A binder for this site on a bacterial BrnT family toxin faces mixed chemistry: greasy side chains and exposed backbone lie near several acidic groups and a positively charged arginine. Covering the greasy parts can shut water away from polar neighbours, which then need new partners.

The target sequence: MNLIYNGFEWDKGNTDKSFLKHGVSCEEAEQIFGLDPFIFEDSKHSTLQEKRFIALGETISAKLLFIAFTLRKNLLRIISARPMSQKERTWHENQRKKESF

The starting design, a 64-residue minibinder with two helices: QEEEEEKQRIKLIKEMKELRKPTRKELAKLRRALKKGDKKAIEKAEKALKAFAKENFELQRALQ

Backbone model:
């Protein structure tokens, strides 16, 4: 999936949420979107009014993140960012192996 | 006039797509360097990834 957005949407509702809850800074969360993450629609949490997506990606320091986000008027709004679970890390490793070198 | 703006948007999207494979290649290099503890290779890969991420974000901002 090719993701197109003009920037990030941050406000009081999401700026400190992931850091306080999971120790993931806004800067770390933004990094993965510049480093070609895997992106899926999250049909279980999407509504007719607002589609929700999941990104699995790496930071510059190789930290593996799961990020829930939405697009609002072409801005990327991070809903939550946390480290990947073991199952998610295994999936991510397998997908990277499928990419030929 | 409007055709030129559309051609520029198409070009920017193409440039962003072309960054995907080199970025993934450098991520693989970083993972291998971390496994080996190769400090010089880690620094080299991180520098390349910072440059790719910066270019991607600049291209995204140009798409208004």

Every structure and binding change here is a computer prediction, not a measurement. Each mutant is compared with the parent sequence, meaning the best design so far, and all substitutions are in the binder.

## Positions 46 and 61

What happens when the second helix takes two greasy substitutions, glutamate 46 to leucine and arginine 61 to phenylalanine? The pair is predicted to be deleterious. In the parent, Glu46 rests against the target's Ile60, while Arg61 only grazes target Asn6. The mutant cannot be placed reliably, so neither substitution can be singled out, and both are dropped.

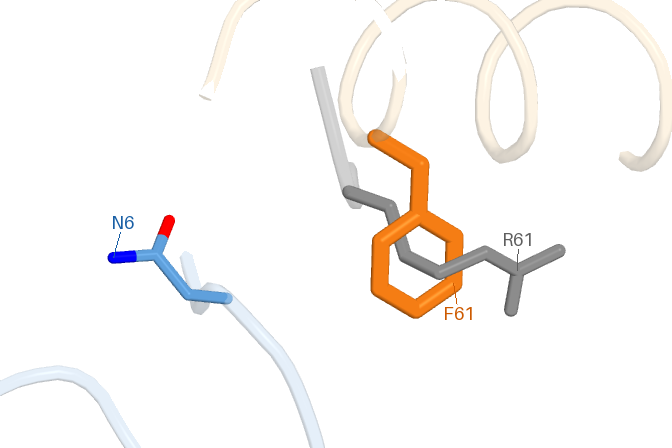
Arginine 61 to phenylalanine, overlaid on the parent's pose near target Asn6, with the old side chain gray, the new one orange and target residues blue. Dashes in these pictures mark polar contacts in a single prediction; the discussion ignores those that don't recur across predictions.

## Positions 46 and 57

What if glutamate 46 to leucine is paired instead with phenylalanine 57 to histidine? This too is predicted to be deleterious, and the mutant's position is uncertain. Phe57 normally lies against the target's Phe8, Phe33 and Gly34, a nonpolar patch that may suit histidine poorly. But Leu46 could also be responsible, and the parent stays.

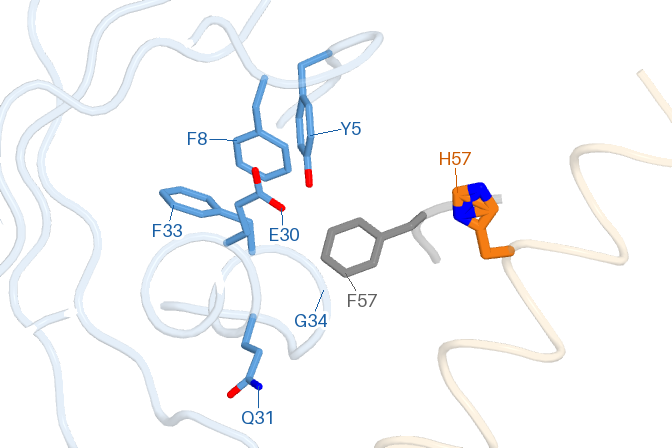
Phenylalanine 57 to histidine, overlaid on the parent's pose near target Phe8, Phe33 and Gly34.

## A ring at 60

How does glutamine 60 to tyrosine fare, late in the second helix? The prediction is deleterious, with no dependable pose. Gln60 hydrogen-bonds to the backbone of target Leu3 and Tyr5 and leans on Tyr5. An amide can both donate and accept such bonds, in a geometry that a bulky phenol probably cannot copy. Glutamine stays.

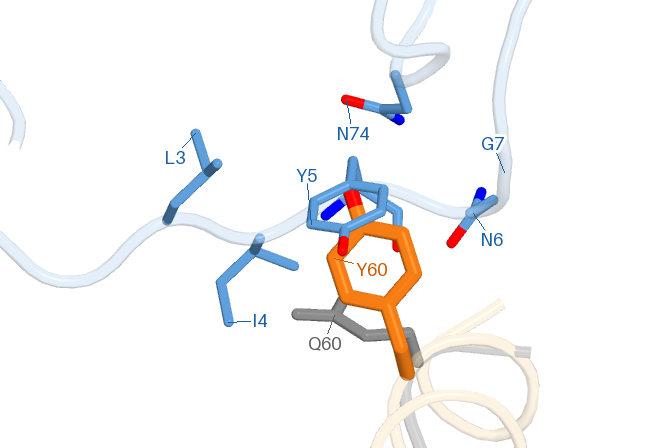
Glutamine 60 to tyrosine, overlaid on the parent's pose near target Leu3, Ile4 and Tyr5.

## Charge at 24

What does a charge reversal in the first helix, arginine 24 to glutamate, do? It is predicted to be deleterious. Arg24 forms salt bridges with the target's Asp36 and Glu99, though it also sits near target Arg96. No reliable pose emerges, but a carboxylate would presumably repel both acids, outweighing any attraction to Arg96. The substitution is dropped.

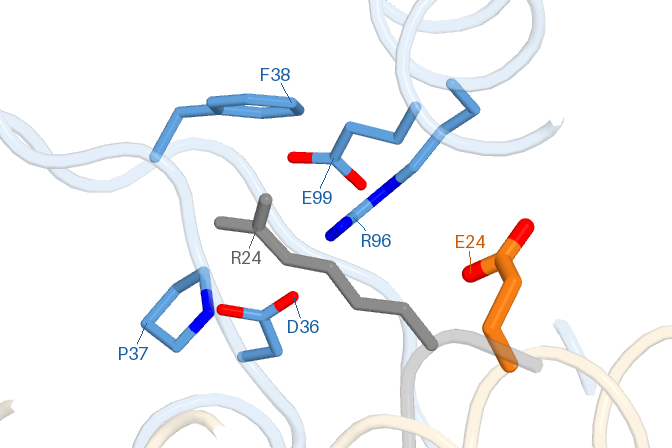
Arginine 24 to glutamate, with target Asp36, Arg96 and Glu99.

## Positions 24 and 31

What about arginine 24 to tyrosine together with arginine 31 to tyrosine, both in the first helix? A deleterious effect is predicted, again without a trustworthy pose. Neutral rings cannot form Arg24's salt bridges or the one between Arg31 and target Glu58. That may explain the result, though the two losses cannot be separated here. Both arginines remain.

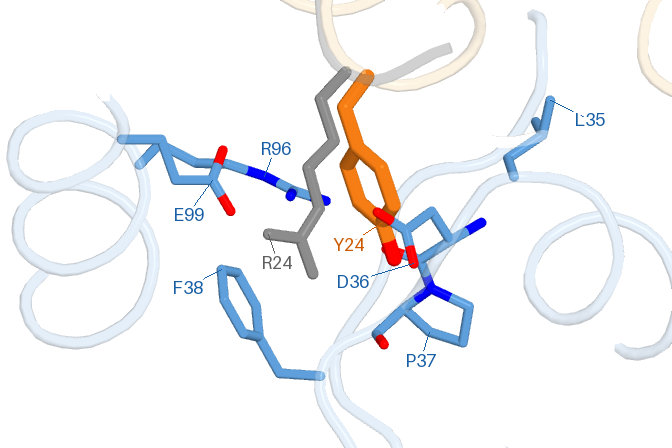
Arginine 24 to tyrosine, overlaid on the parent's pose near target Asp36, Arg96 and Glu99.

## Length and charge at 56

How does the second helix respond to asparagine 56 to arginine? The substitution is predicted to be beneficial and enters the parent sequence. Old and new side chains both lie against target Gly34, so the contacts leave the gain unexplained. Arginine's greater preference for helices, or its charge near an acidic surface, may help.

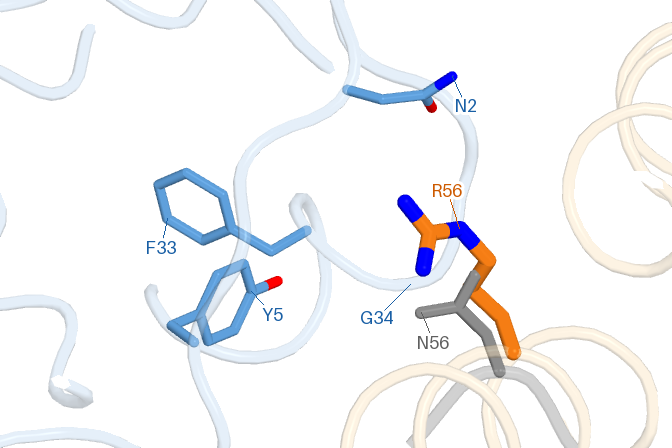
Asparagine 56 to arginine, with target Phe33 and Gly34.

## A ring at 13

What comes of isoleucine 13 to phenylalanine, early in the first helix? It is predicted to be deleterious. Ile13 just brushes target Asn2, whereas the ring settles against both Asn2 and Ile4. The extra contact gives no obvious reason for the loss, a reminder that touching more need not score better. The parent is unchanged.

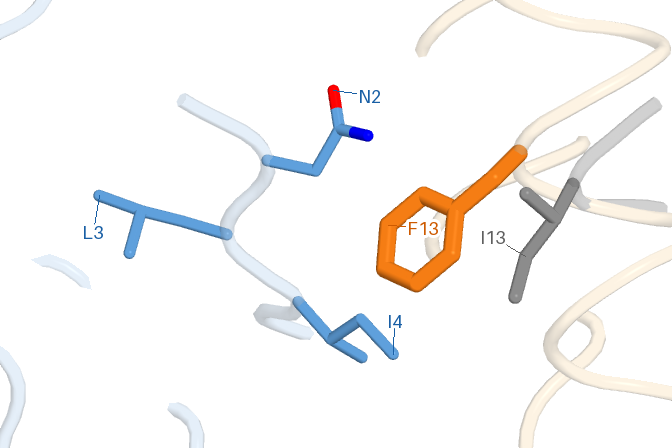
Isoleucine 13 to phenylalanine, with target Asn2, Leu3 and Ile4.

## The tail at 64

Does shortening the terminal residue, glutamine 64 to asparagine, matter? The effect is predicted to be deleterious. Gln64 reaches the target's Tyr5, Asn6 and Asn74, but the shorter amide keeps only Asn6. A new salt bridge from binder Arg20 to target Glu99 apparently does not compensate, and glutamine stays.

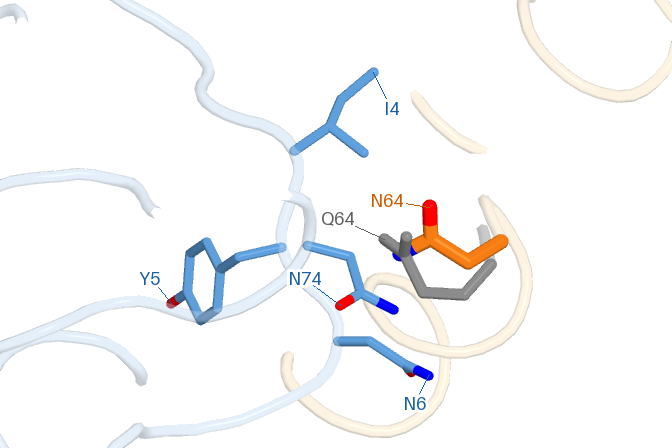
Glutamine 64 to asparagine, with target Tyr5, Asn6 and Asn74.

## An amide at 46

What follows from removing a charge with glutamate 46 to glutamine? This mutant is predicted to be beneficial and becomes the parent. Where Glu46 simply rested on target Ile60, Gln46 hydrogen-bonds to its backbone, plausibly because an amide can donate a hydrogen and a carboxylate cannot. Binder Leu30 also meets Ile60, and Arg20 gains a salt bridge to target Glu99.

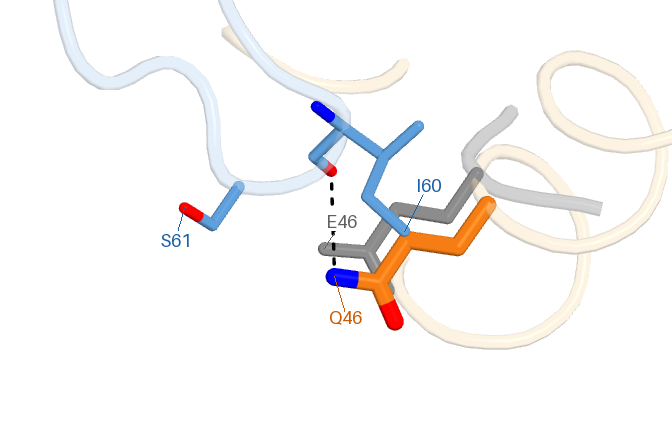
Glutamate 46 to glutamine, with target Ile60 and Ser61.

## Position 64 in a new background

How does glutamine 64 to asparagine behave in this parent? It is predicted to be strongly deleterious, with no reliable pose, and is dropped again. Here Gln64 has no lasting contact with the target, so the reach that seemed to matter earlier cannot account for both results.

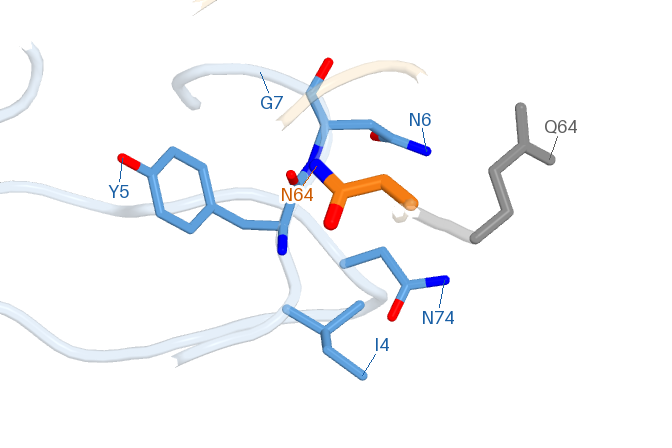
Glutamine 64 to asparagine, overlaid on the parent's pose near target Tyr5, Asn6 and Asn74.

## Length at 60

What if the amide is kept but shortened, with glutamine 60 to asparagine? A strongly deleterious change is predicted. Asn60 still touches target Tyr5 and bonds to its backbone, but loses the bond to Leu3. Other contacts reshuffle, and binder Arg20 loses its bridge to target Glu99. With tyrosine also disfavored, this position seems to need both glutamine's amide and its length, so Gln60 stays.

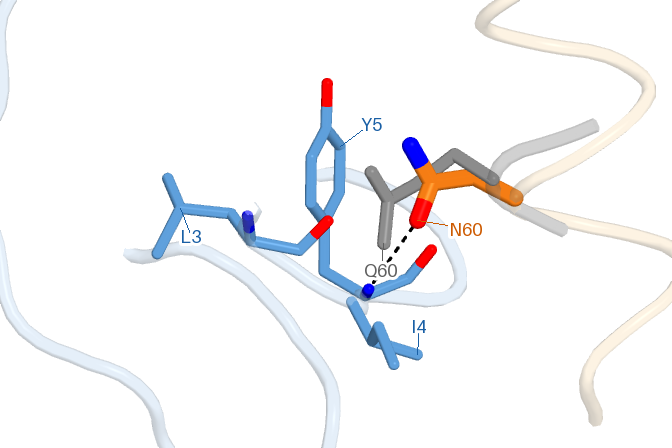
Glutamine 60 to asparagine, with target Leu3, Ile4 and Tyr5.

## Polarity at 30

What does leucine 30 to asparagine do in the first helix? It is predicted to be neutral. Leu30 lies across the target's Ile60, Ser61 and Ala62, while Asn30 instead hydrogen-bonds to the Ile60 backbone. That bond and small shifts elsewhere may roughly offset the lost packing. The parent keeps leucine.

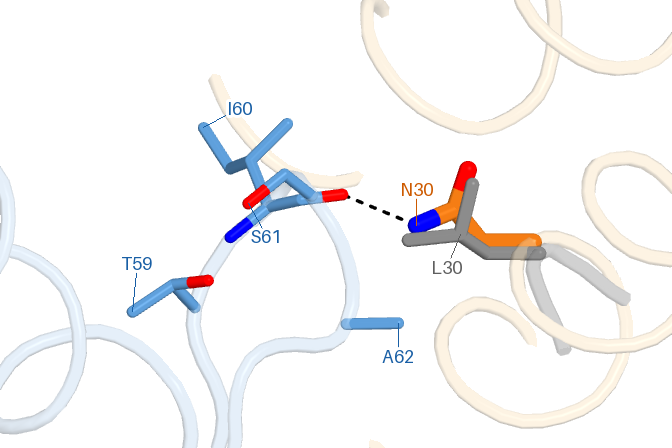
Leucine 30 to asparagine, with target Ile60, Ser61 and Ala62.

## Polarity at 27

And one turn earlier, what of leucine 27 to glutamine? The prediction is strongly beneficial, and the mutant becomes the parent sequence. Leu27 pressed against target Glu58, whereas Gln27 only skims Glu58 and Leu35. Removing a greasy group from beside a carboxylate may be the advantage. Neighbours also adjust: binder Arg24 loses its salt bridge to target Asp36 but bonds to the Leu35 backbone, and binder Arg56 reaches Asp36.

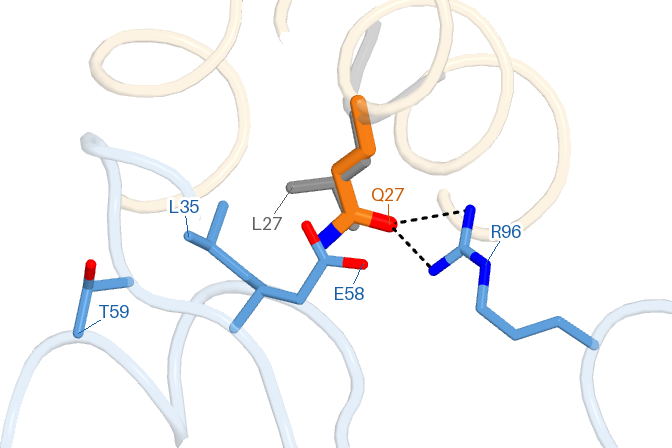
Leucine 27 to glutamine, with target Leu35 and Glu58.

## Bulk at 49

What happens with leucine 49 to phenylalanine, within the second helix? It is predicted to be strongly deleterious. Leu49 sits against target Leu35. The ring touches both Leu35 and Ile60, but the whole binder adopts a different pose, suggesting that the original arrangement has too little room for it. Leucine stays.

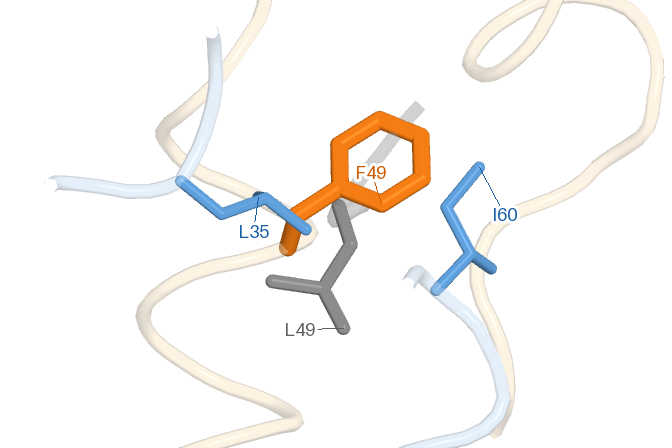
Leucine 49 to phenylalanine, with target Leu35 and Ile60.

## An amide at 24

How does the uncharged substitution arginine 24 to glutamine fare? The predicted effect is strongly deleterious. Arg24 bonds to the backbone of target Leu35 and Asp36 and forms a salt bridge with Glu99. Gln24 manages only a hydrogen bond to Glu99, and binder Arg20 loses its bridge there too. Every replacement tried suggests that a long, positive side chain suits this spot, and arginine remains.

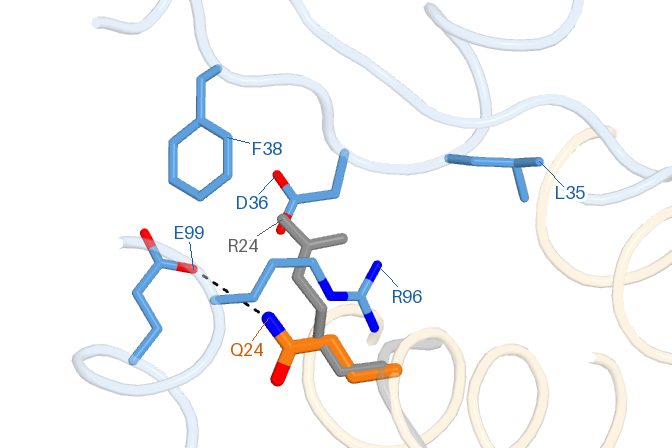
Arginine 24 to glutamine, with target Leu35, Asp36 and Glu99.

## Size at 57

What if a smaller hydrophobic residue is used, phenylalanine 57 to valine? This is predicted to be strongly deleterious and is discarded. The ring's contacts with target Phe8, Phe33 and Gly34 vanish, and valine finds no stable partner. Binder Gln60 also loses its bond to the target's Tyr5 backbone, so the ring may help seat its neighbours.

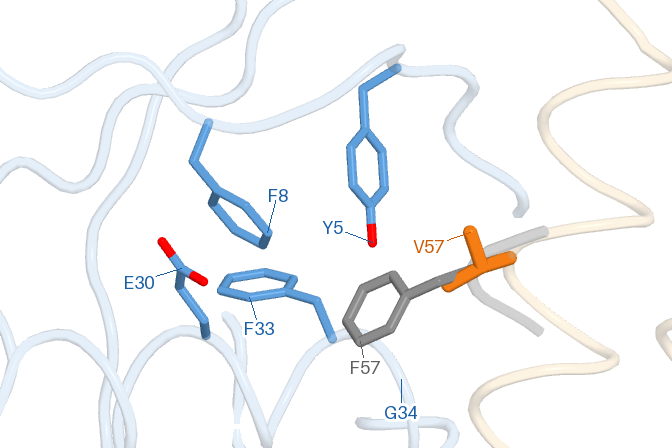
Phenylalanine 57 to valine, with target Phe8, Phe33 and Gly34.

## Positions 13 and 23

What comes of combining isoleucine 13 to phenylalanine with threonine 23 to valine in the first helix? Together they are predicted to be beneficial, and both are carried forward. Phe13 adds target Leu3 to the existing Asn2 contact. Val23, like threonine, lies on target Leu35, but offers it a methyl in place of a hydroxyl. Binder Arg24 regains its bridge to target Asp36, while Arg56 loses its own and Gln46 loses its backbone bond. Phe13 alone was unfavorable in an earlier parent, but the background has changed, so neither substitution can take the credit.

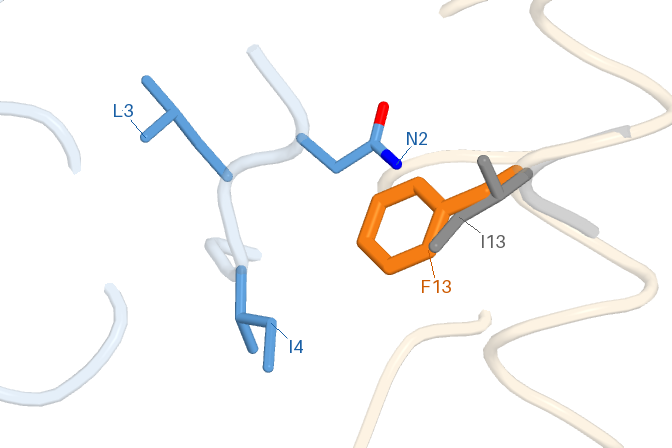
Isoleucine 13 to phenylalanine in the double mutant, with target Asn2, Leu3 and Ile4.

## Polarity at 13

Does a polar ring, phenylalanine 13 to histidine, make a difference? The prediction is neutral. His13 keeps the contact with target Asn2 and trades packing against Leu3 for a hydrogen bond to its backbone, apparently an even exchange. Binder Arg20, Lys21 and Arg24 also meet target Phe101, without net gain. Phenylalanine stays.

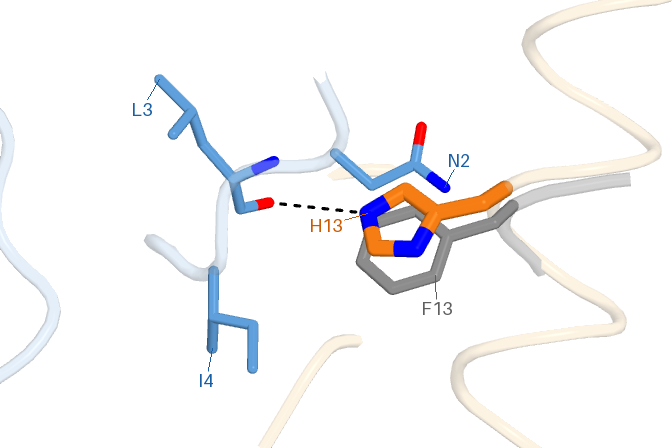
Phenylalanine 13 to histidine, with target Asn2, Leu3 and Ile4.

## Charge at 31

What is the effect of arginine 31 to threonine? It is predicted to be strongly deleterious, and the parent stands. Arg31 forms a salt bridge with target Glu58 and lies against target Arg96 despite their shared charge. Short, neutral Thr31 scarcely reaches Glu58. The salt bridge and packing therefore seem worth more than relief from that repulsion.

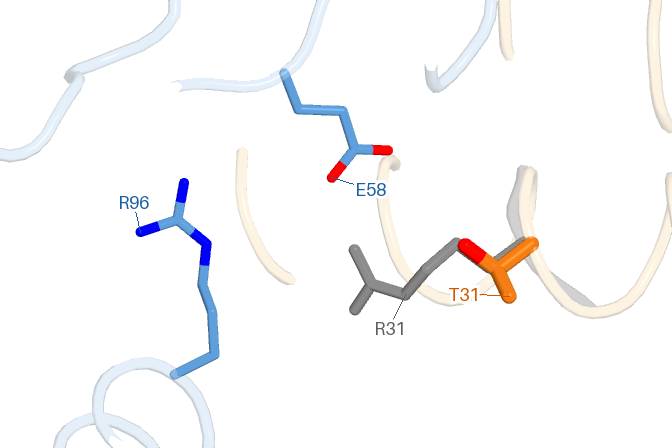
Arginine 31 to threonine, with target Glu58 and Arg96.

## The resulting design

The best design overall: QEEEEEKQRIKLFKEMKELRKPVRKEQAKLRRALKKGDKKAIEKAQKALKAFAKERFELQRALQ

It differs from the start by carrying Phe13, Val23, Gln27, Gln46 and Arg56. Its predicted binding is far better, and its interface is modelled with confidence.

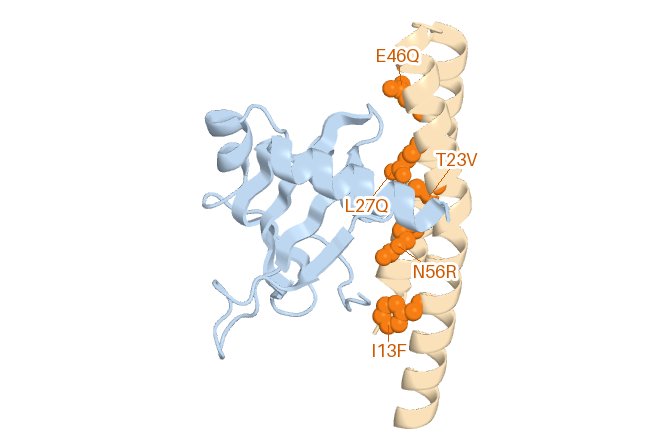
The whole final complex, with the target pale blue, the binder pale orange and the side chains that differ from the start as orange spheres.

On the binder's first helix, the predictions favor long, positive side chains facing the target's acids: Arg24 for Asp36 and Glu99, and Arg31 for Glu58. Between them they prefer glutamine to leucine at 27, where the final model shows a hydrogen bond to the target's Leu35 backbone.

On the second helix, they favor a large nonpolar ring at 57 over target Phe8, Phe33 and Gly34, and a full-length glutamine at 60 for the backbone of target Leu3 and Tyr5. Target Leu35 is covered by modest hydrophobic residues, the binder's Val23, Leu49 and Ala53. Glutamine is preferred to glutamate at 46, and arginine to asparagine at 56. Binder positions 13 and 30 are more forgiving, each accepting a polar residue that bonds to target backbone.

The predictions argue against removing or reversing the charges at 24 and 31, shrinking Phe57, enlarging Leu49, putting a ring at 60, or shortening the glutamines at 60 and 64.